Designing a nanobody against a Pseudomonas DUF4325 protein

The target is a DUF4325 domain-containing protein from Pseudomonas: MSLITVSSQFSKMPCVRRRADGPKSGEEFREDYLLKELRGNDKVTVDLDGVLSLGSSFLDEAFGGLVREGYFTHEQLKQKLTIRFALQSYVDEAWNYIKIAKRK

The starting nanobody, numbered sequentially rather than by an antibody scheme, is: EVQLVESGGGQVETGGSLRLSCQASGSTFSKLVAAWFRQRPGKEREFVATIQSEKDYKTYGSSVKGRFTISRDNAKSTVYLQMNSLKPEDTAVYYCYAMDEHTQSWGQGTQVTVSS

This is the structural model for those sequences.
Amino acid sequence: MSLITVSSQFSKMPCVRRRADGPKSGEEFREDYLLKELRGNDKVTVDLDGVLSLGSSFLDEAFGGLVREGYFTHEQLKQKLTIRFALQSYVDEAWNYIKIAKRK
Amino acid sequence: EVQLVESGGGQVETGGSLRLSCQASGSTFSKLVAAWFRQRPGKEREFVATIQSEKDYKTYGSSVKGRFTISRDNAKSTVYLQMNSLKPEDTAVYYCYAMDEHTQSWGQGTQVTVSS
Repeated sequence: MSLITVSSQFSKMPCVRRRADGPKSGEEFREDYLLKELRGNDKVTVDLDGVLSLGSSFLDEAFGGLVREGYFTHEQLKQKLTIRFALQSYVDEAWNYIKIAKRK
Repeated sequence: EVQLVESGGGQVETGGSLRLSCQASGSTFSKLVAAWFRQRPGKEREFVATIQSEKDYKTYGSSVKGRFTISRDNAKSTVYLQMNSLKPEDTAVYYCYAMDEHTQSWGQGTQVTVSS
């Protein structure tokens, strides 16, 4: 079981989509934190408690990007990934991006 | 949009206590993620404390842990910051912050001054 505490290990204000857009992007989180833990562990929890901003572009790139880049399927992520936050709508949004994403 | 009004700031001696209040309106209060930030003179705004659920999930900045307590009263739609053992370094403008399902809002701030 792996736990990523986004607010302390990454950013309290993750906001941009790609590395080219700025620091602490969804691309950076996916490639440098999330993917490494997903490959090394059977179960990974992403804990968003303590973040104080969550942009749709960040969520789409970080989570939908796992499917679009071909790293995992939606079904694999249902078995491996838990996303936790006090505001469920953001968790649901992240899962919706995973669900609708298509492998490029 | 959530509207936030802070109160309870003022001047206090080192070692003293103050209780800040933040009254929220315009959203379902029990579902808000609420937080306090502060801006010390010459510094950027920094995180102080957050409270995120009905179960009173709470997290604190390292410089205030053990001295400050965040809490909420859903009946009054109010978030509190109890500040004990105050130090001159706690002198700052304190800002209430709230995040709901789609928006984030800041209060206008309240000044806390801790004298030696």

Every structure and every effect on binding described here comes from computation, with nothing measured in an experiment.

What do Ala35Met in the binder's CDR1 and Gln52Val in its CDR2 do together? They give a predicted loss. One adds hydrophobic bulk, and the other trades a polar amide for a short, branched side chain. Neither this candidate nor the starting design can be placed reliably on the target, so contacts cannot explain the difference. The starting design remains the template, the sequence on which further changes are made.

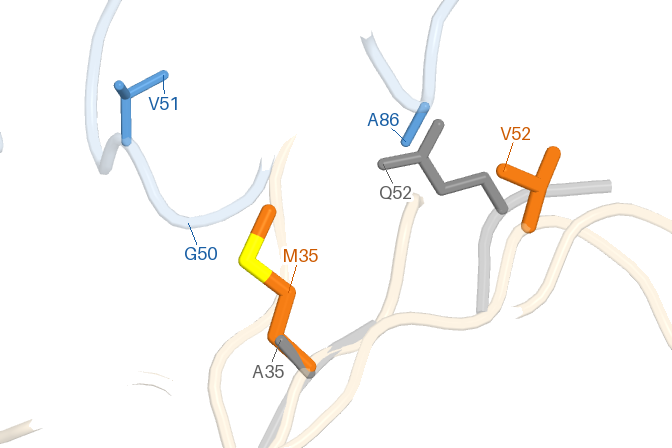
Gln52Val and Ala35Met are shown near target Gly50, Val51 and Ala86, with old side chains in gray laid onto the new pose, new ones in orange and target residues in blue. Throughout, dashed lines are the polar contacts of just the one model drawn; some don't hold up in repeat predictions, and the text doesn't count them.

How does Thr59Tyr in CDR2 fare alone? It is expected to help. The binder now has a well-defined position, in which its Tyr59 lies against target Lys12 and Gly50 and hydrogen-bonds to the Gly50 backbone. The ring probably supplies packing surface and carries a hydroxyl farther than threonine can. This candidate becomes the template.

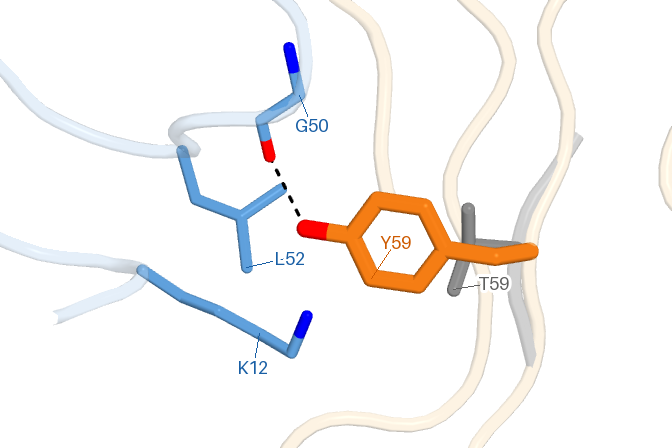
Thr59Tyr is shown with target Lys12, Gly50 and Leu52.

What happens with Val33Leu in CDR1 and Tyr57Leu in CDR2? The pair is expected to hurt, and neither change is kept. In the template, binder Val33 touches target Leu87 and binder Tyr57 rests on target Gly50, while the candidate has no dependable placement. Both new side chains are hydrophobic, so shape may be the difficulty, though either change could be responsible.

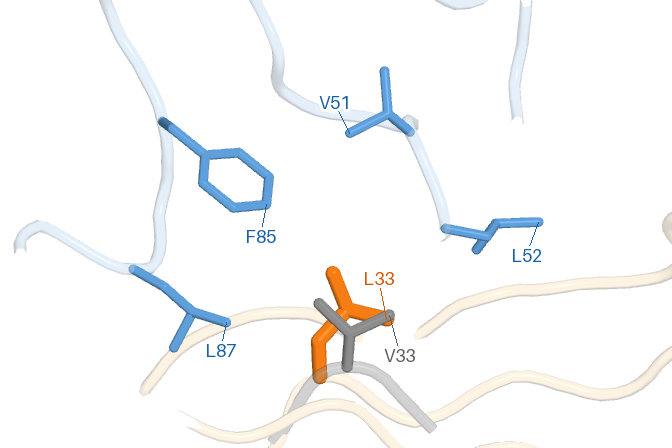
Val33Leu appears beside target Val51, Leu52, Phe85 and Leu87.

What comes of Ala34Met in CDR1 with Lys55Gly and Tyr59Thr in CDR2? The result is a large predicted loss, so the template stays. Binder Ala34 and Lys55 have no consistent target contacts beforehand, whereas Tyr59 meets target Lys12 and Gly50. Afterwards the binder's position is uncertain. Removing the tyrosine undoes the earlier gain and probably contributes, although a bulkier residue 34 or a more flexible CDR2 could add to the cost.

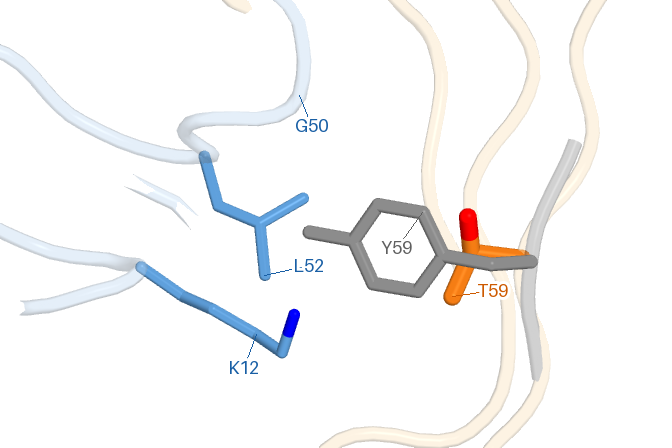
Tyr59Thr is overlaid near target Lys12, Gly50 and Leu52.

Do Ala35Trp in CDR1 and Asp100Met in CDR3 help or hurt? They are expected to hurt badly and are dropped. In the template, binder Ala35 just grazes target Leu52, and the backbone of binder Asp100 hydrogen-bonds to target Tyr90. The candidate finds no clear fit. Tryptophan may be too large for the space beside that leucine, but its effect cannot be separated from the methionine's.

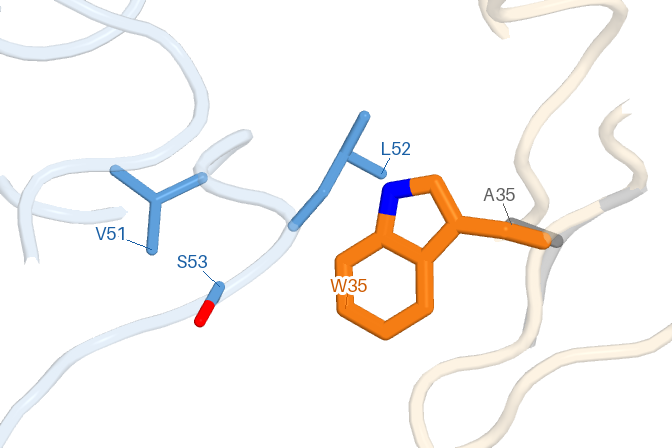
Ala35Trp is overlaid beside target Val51, Leu52 and Ser53.

What does the single CDR3 change Met99Phe do? It brings a large predicted loss. Binder Met99 nestles among target Leu52, Ser53, Phe85, Leu87 and Tyr90, and with phenylalanine the complex is no longer modelled with confidence. A flexible methionine can probably follow this largely hydrophobic surface in a way that a rigid ring cannot. The template keeps Met99.

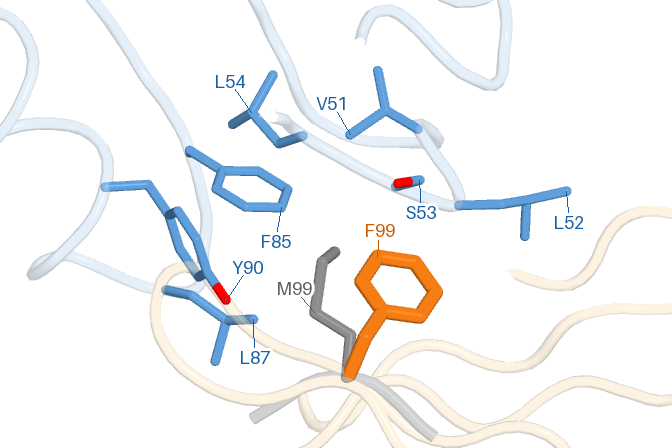
Met99Phe is overlaid among target residues including Leu52, Ser53, Phe85, Leu87 and Tyr90.

How does a candidate with Glu54Trp and Lys58Val in CDR2 and Gln104Lys in CDR3 compare? It shows a predicted gain and becomes the template. Binder Glu54 has no lasting contact, but Trp54 spreads over target Phe85, Ala86 and Leu87, a nonpolar stretch suited to a broad ring. Binder Gln104 hydrogen-bonds to target Ser53, whereas Lys104 lies along that serine and bonds to the backbone of target Leu54. Binder residue 58 makes no regular contact in either form.

Elsewhere, binder Lys31 gains a hydrogen bond to the backbone of target Ala86, and binder Val33 and Lys55 now touch target Leu52 and Asp49, respectively. Binder Tyr59 loses its hold on target Gly50. The tryptophan's new packing is a plausible source of the gain, but the three changes are only seen together.

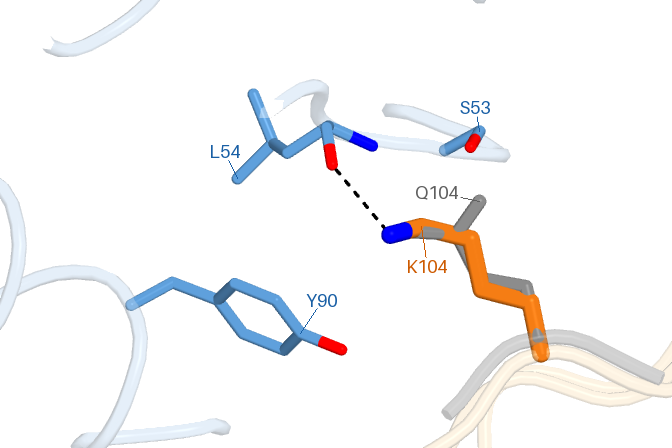
Gln104Lys is shown with target Ser53, Leu54 and Tyr90.

What is the effect of Thr50Leu in CDR2? It is expected to hurt, so Thr50 stays. Both side chains touch target Leu52, but with leucine, binder Val33 loses its own contact with that residue. Binder Gln52 also gives up its packing against target Gly50 and its hydrogen bond to the backbone of target Val51. The larger side chain seems to keep its contact at its neighbours' expense.

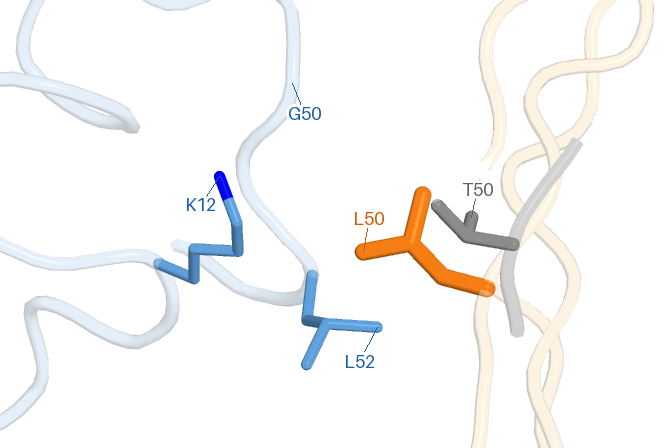
Thr50Leu appears with target Lys12, Gly50 and Leu52.

Where do Tyr57Ile in CDR2 and Thr103Ser in CDR3 lead? They lead to a predicted gain, and both enter the template. Binder Tyr57 rests on target Gly50, while Ile57 reaches both Gly50 and Asp49. Binder Tyr59 also recovers its hydrogen bond to the target's Gly50 backbone. Binder residue 103 only brushes target Tyr90, before and after. This suggests a better fit around CDR2, without showing which change produces it.

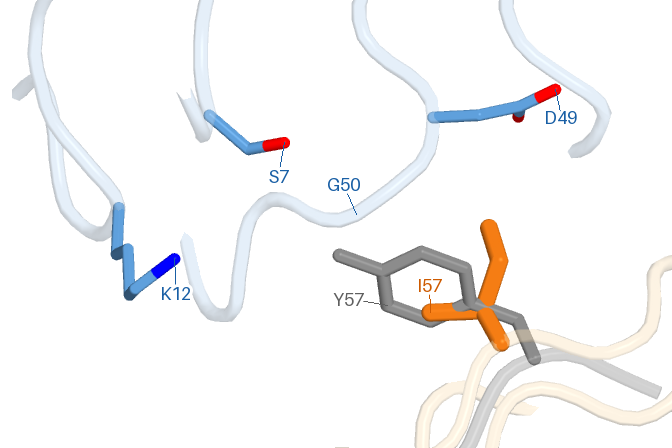
Tyr57Ile is shown with target Ser7, Lys12, Asp49 and Gly50.

What about Leu32Ala in CDR1 with Asp56Asn in CDR2? These changes are expected to help and are carried forward. Neither position holds a steady contact with the target, in its old or new form. Elsewhere, binder Lys31 gains packing against target Leu87 and binder Tyr97 gains a hydrogen bond to target Ser53, while binder Lys104 stops leaning on that serine. Trimming a side chain and removing a charge may let the loops settle differently, but the contacts give no direct explanation.

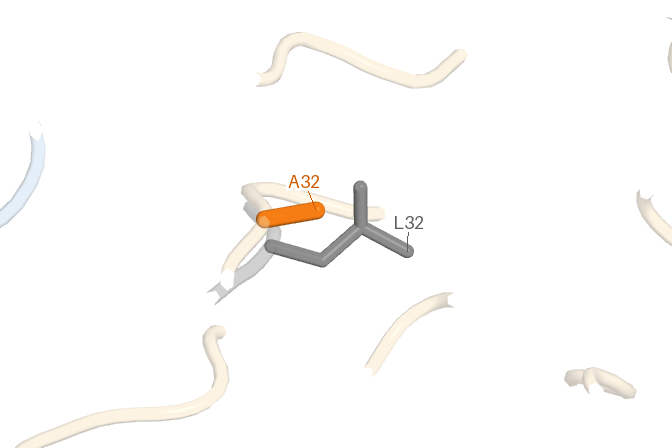
Leu32Ala is shown with no target residue near enough to draw.

How does the template respond to Tyr59Thr in CDR2 with Met99Gln and Asp100Asn in CDR3? A large predicted loss follows, and the candidate is set aside. Beforehand, binder Tyr59 touches target Lys12 and Leu52 and bonds to Gly50, binder Met99 sits against target Ser53, Phe85, Leu87 and Tyr90, and the binder's Asp100 backbone bonds to that tyrosine. No reliable arrangement remains afterwards. Glutamine is close to methionine in length but polar, so it may suit this patch poorly, and losing the Tyr59 ring is another likely cost.

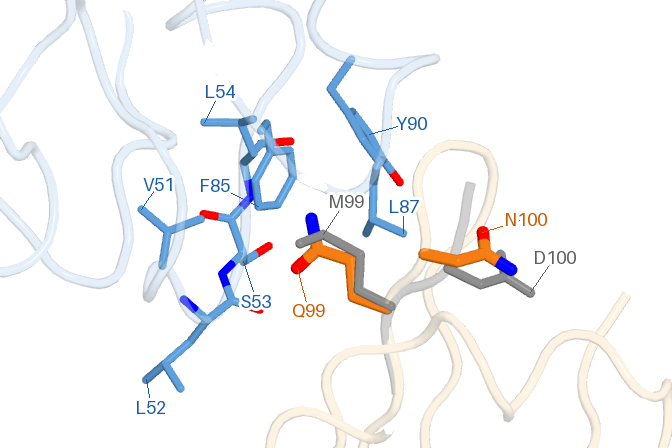
Met99Gln and Asp100Asn are overlaid near target residues including Ser53, Phe85, Leu87 and Tyr90.

What follows from Thr50Leu in CDR2 with Asp100Phe and Ser103Glu in CDR3? The combination is expected to hurt considerably, leaving the template unchanged. The three binder positions keep their contacts: 50 with target Leu52, 100 through its backbone with target Tyr90, and 103 faintly with the same tyrosine. Binder Lys31, Gln52 and His102 even add contacts with target Ala86, Asp49 and Ser89, respectively. However, Gln52 loses its packing on target Gly50 and its hydrogen bonds to the Gly50 and Val51 backbone. This echoes Thr50Leu alone and suggests that those bonds matter more than the added contacts, although the CDR3 changes may also contribute.

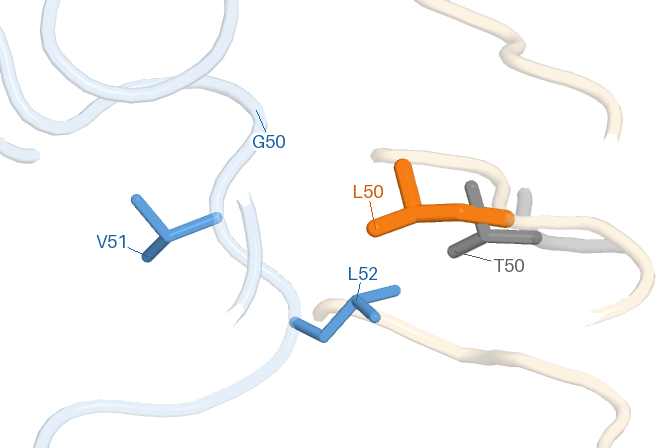
Thr50Leu is shown beside target Gly50, Val51 and Leu52.

How do Gln52Val in CDR2 and Tyr97Ser in CDR3 fare? They produce a large predicted loss and are not kept. In the template, binder Gln52 hydrogen-bonds to the backbone of target Gly50 and Val51. Binder Tyr97 lies against target Leu52 and bonds to both its backbone and target Ser53. The candidate cannot be placed with confidence. Valine has no side-chain group for hydrogen bonding and serine lacks tyrosine's reach, so either could loosen the modelled grip on this target loop.

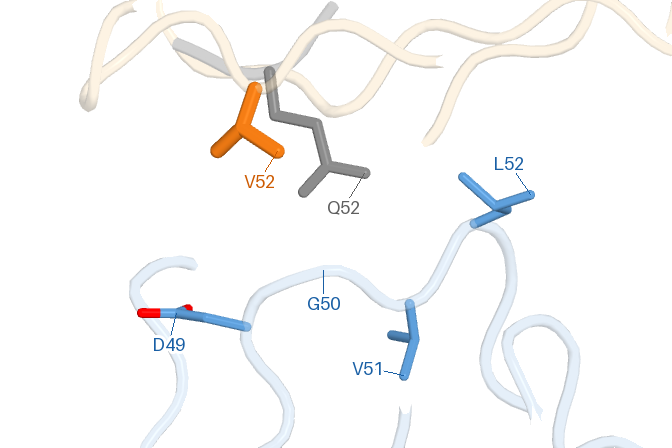
Gln52Val appears with target Asp49, Gly50, Val51 and Leu52.

What happens when Thr50Phe in CDR2 joins Met99Phe and Glu101Ile in CDR3? The predicted loss is large, and the template stands. Beforehand, binder Thr50 touches target Leu52 and binder Met99 occupies the patch around target Phe85. Binder Glu101 rests against target Leu87 and Ser89, hydrogen-bonding to Ser89 and to the backbone of Gln88 and Ser89. The candidate has no settled position. Met99Phe is already costly alone, a ring at 50 may crowd its neighbours, and isoleucine cannot replace glutamate's side-chain hydrogen bonds.

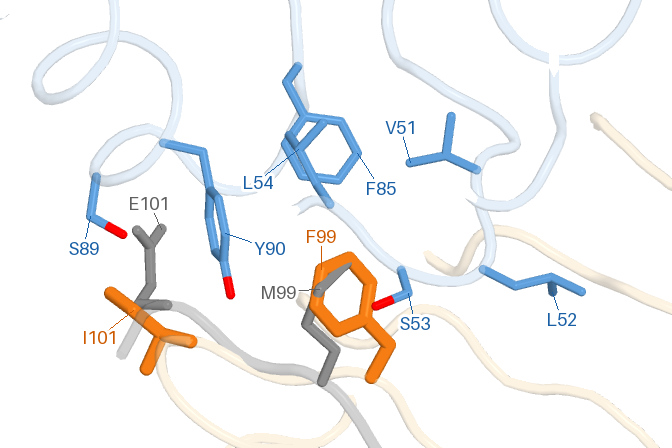
Met99Phe and Glu101Ile are shown with target residues including Leu52, Ser53, Phe85, Ser89 and Tyr90.

Do the CDR3 changes Tyr97Thr and Lys104Arg help or hurt? They are expected to hurt a great deal, and neither is adopted. Binder Tyr97 holds target Leu52 and Ser53 in the template, and binder Lys104 bonds to the backbone of target Leu54, but the candidate's placement is unresolved. Arginine keeps the positive charge with a broader tip, while threonine gives up the ring and its reach. Both candidates lacking Tyr97 fare poorly, which points to the tyrosine without isolating it.

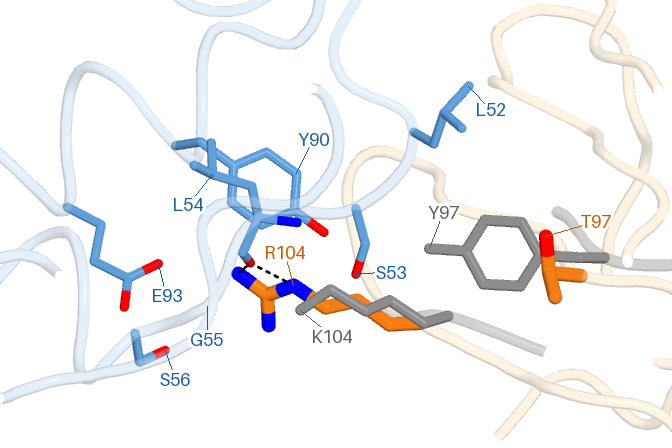
Lys104Arg and Tyr97Thr appear with target residues including Leu52, Ser53, Leu54 and Tyr90.

What results from Tyr59Thr in CDR2 with Ser103Ala and Lys104Asn in CDR3? This candidate shows a large predicted loss and is discarded. In the template, binder Tyr59 engages target Lys12, Gly50 and Leu52, binder Ser103 skims target Tyr90, and binder Lys104 reaches the target's Leu54 backbone. With the changes, no trustworthy arrangement emerges. Asparagine may be too short to stand in for lysine, and every return to Thr59 accompanies a large loss, though always alongside other changes.

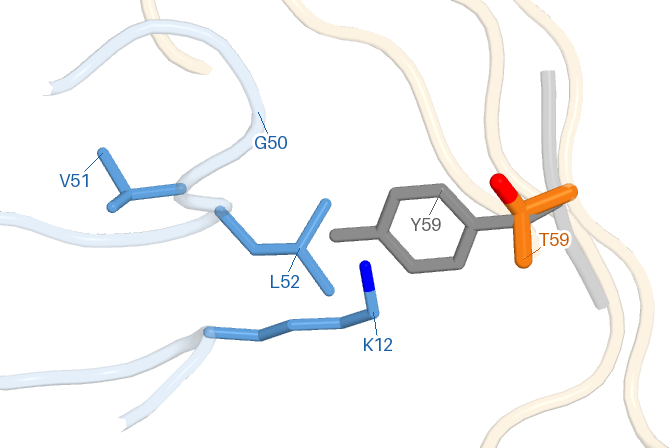
Tyr59Thr is shown with target Lys12, Gly50, Val51 and Leu52.

The best design carries Leu32Ala, Glu54Trp, Asp56Asn, Tyr57Ile, Lys58Val, Thr59Tyr, Thr103Ser and Gln104Lys, with a confidently modelled interface and a large predicted gain over the start. Its sequence is: EVQLVESGGGQVETGGSLRLSCQASGSTFSKAVAAWFRQRPGKEREFVATIQSWKNIVYYGSSVKGRFTISRDNAKSTVYLQMNSLKPEDTAVYYCYAMDEHSKSWGQGTQVTVSS

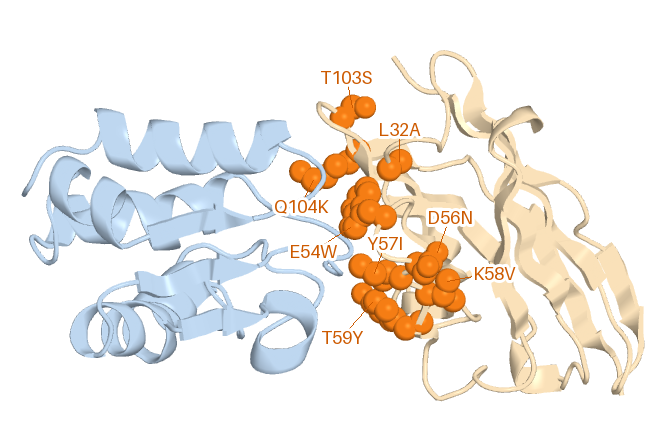
The whole final complex is shown with the target in pale blue, the binder in pale orange and side chains that differ from the start as orange spheres.

Against this target, the predictions favor a binder that combines packing with hydrogen bonds to the backbone of the target loop from Asp49 to Leu54. Those bonds come from long side chains with polar tips: binder Gln52, Tyr59, Tyr97 and Lys104, of which only Tyr59 is supported by a single change. Binder Val33, Thr50 and framework Phe47 join the two tyrosines around target Leu52. Binder Ile57 covers target Asp49 and Gly50, and framework Phe37 meets target Met13.

Along the target's Phe85 to Tyr90 stretch, the favored binder offers a flexible, hydrophobic methionine at 99, a broad tryptophan at 54 and a hydrogen-bonding glutamate at 101, with the backbone of residue 100 bonding to target Tyr90. Binder Trp54 also hydrogen-bonds to target Asp49, and binder Lys55 forms salt bridges with target Asp47 and Asp49, although it lies near the like charge of target Arg84.

The predictions argue most directly against phenylalanine at binder position 99 and leucine at 50. Less directly, they discourage shortening binder Tyr59 or Tyr97 and making Gln52 or Glu101 nonpolar. They favor hydrophobic bulk where it reaches new target surface and leaves the main hydrogen-bond network in place.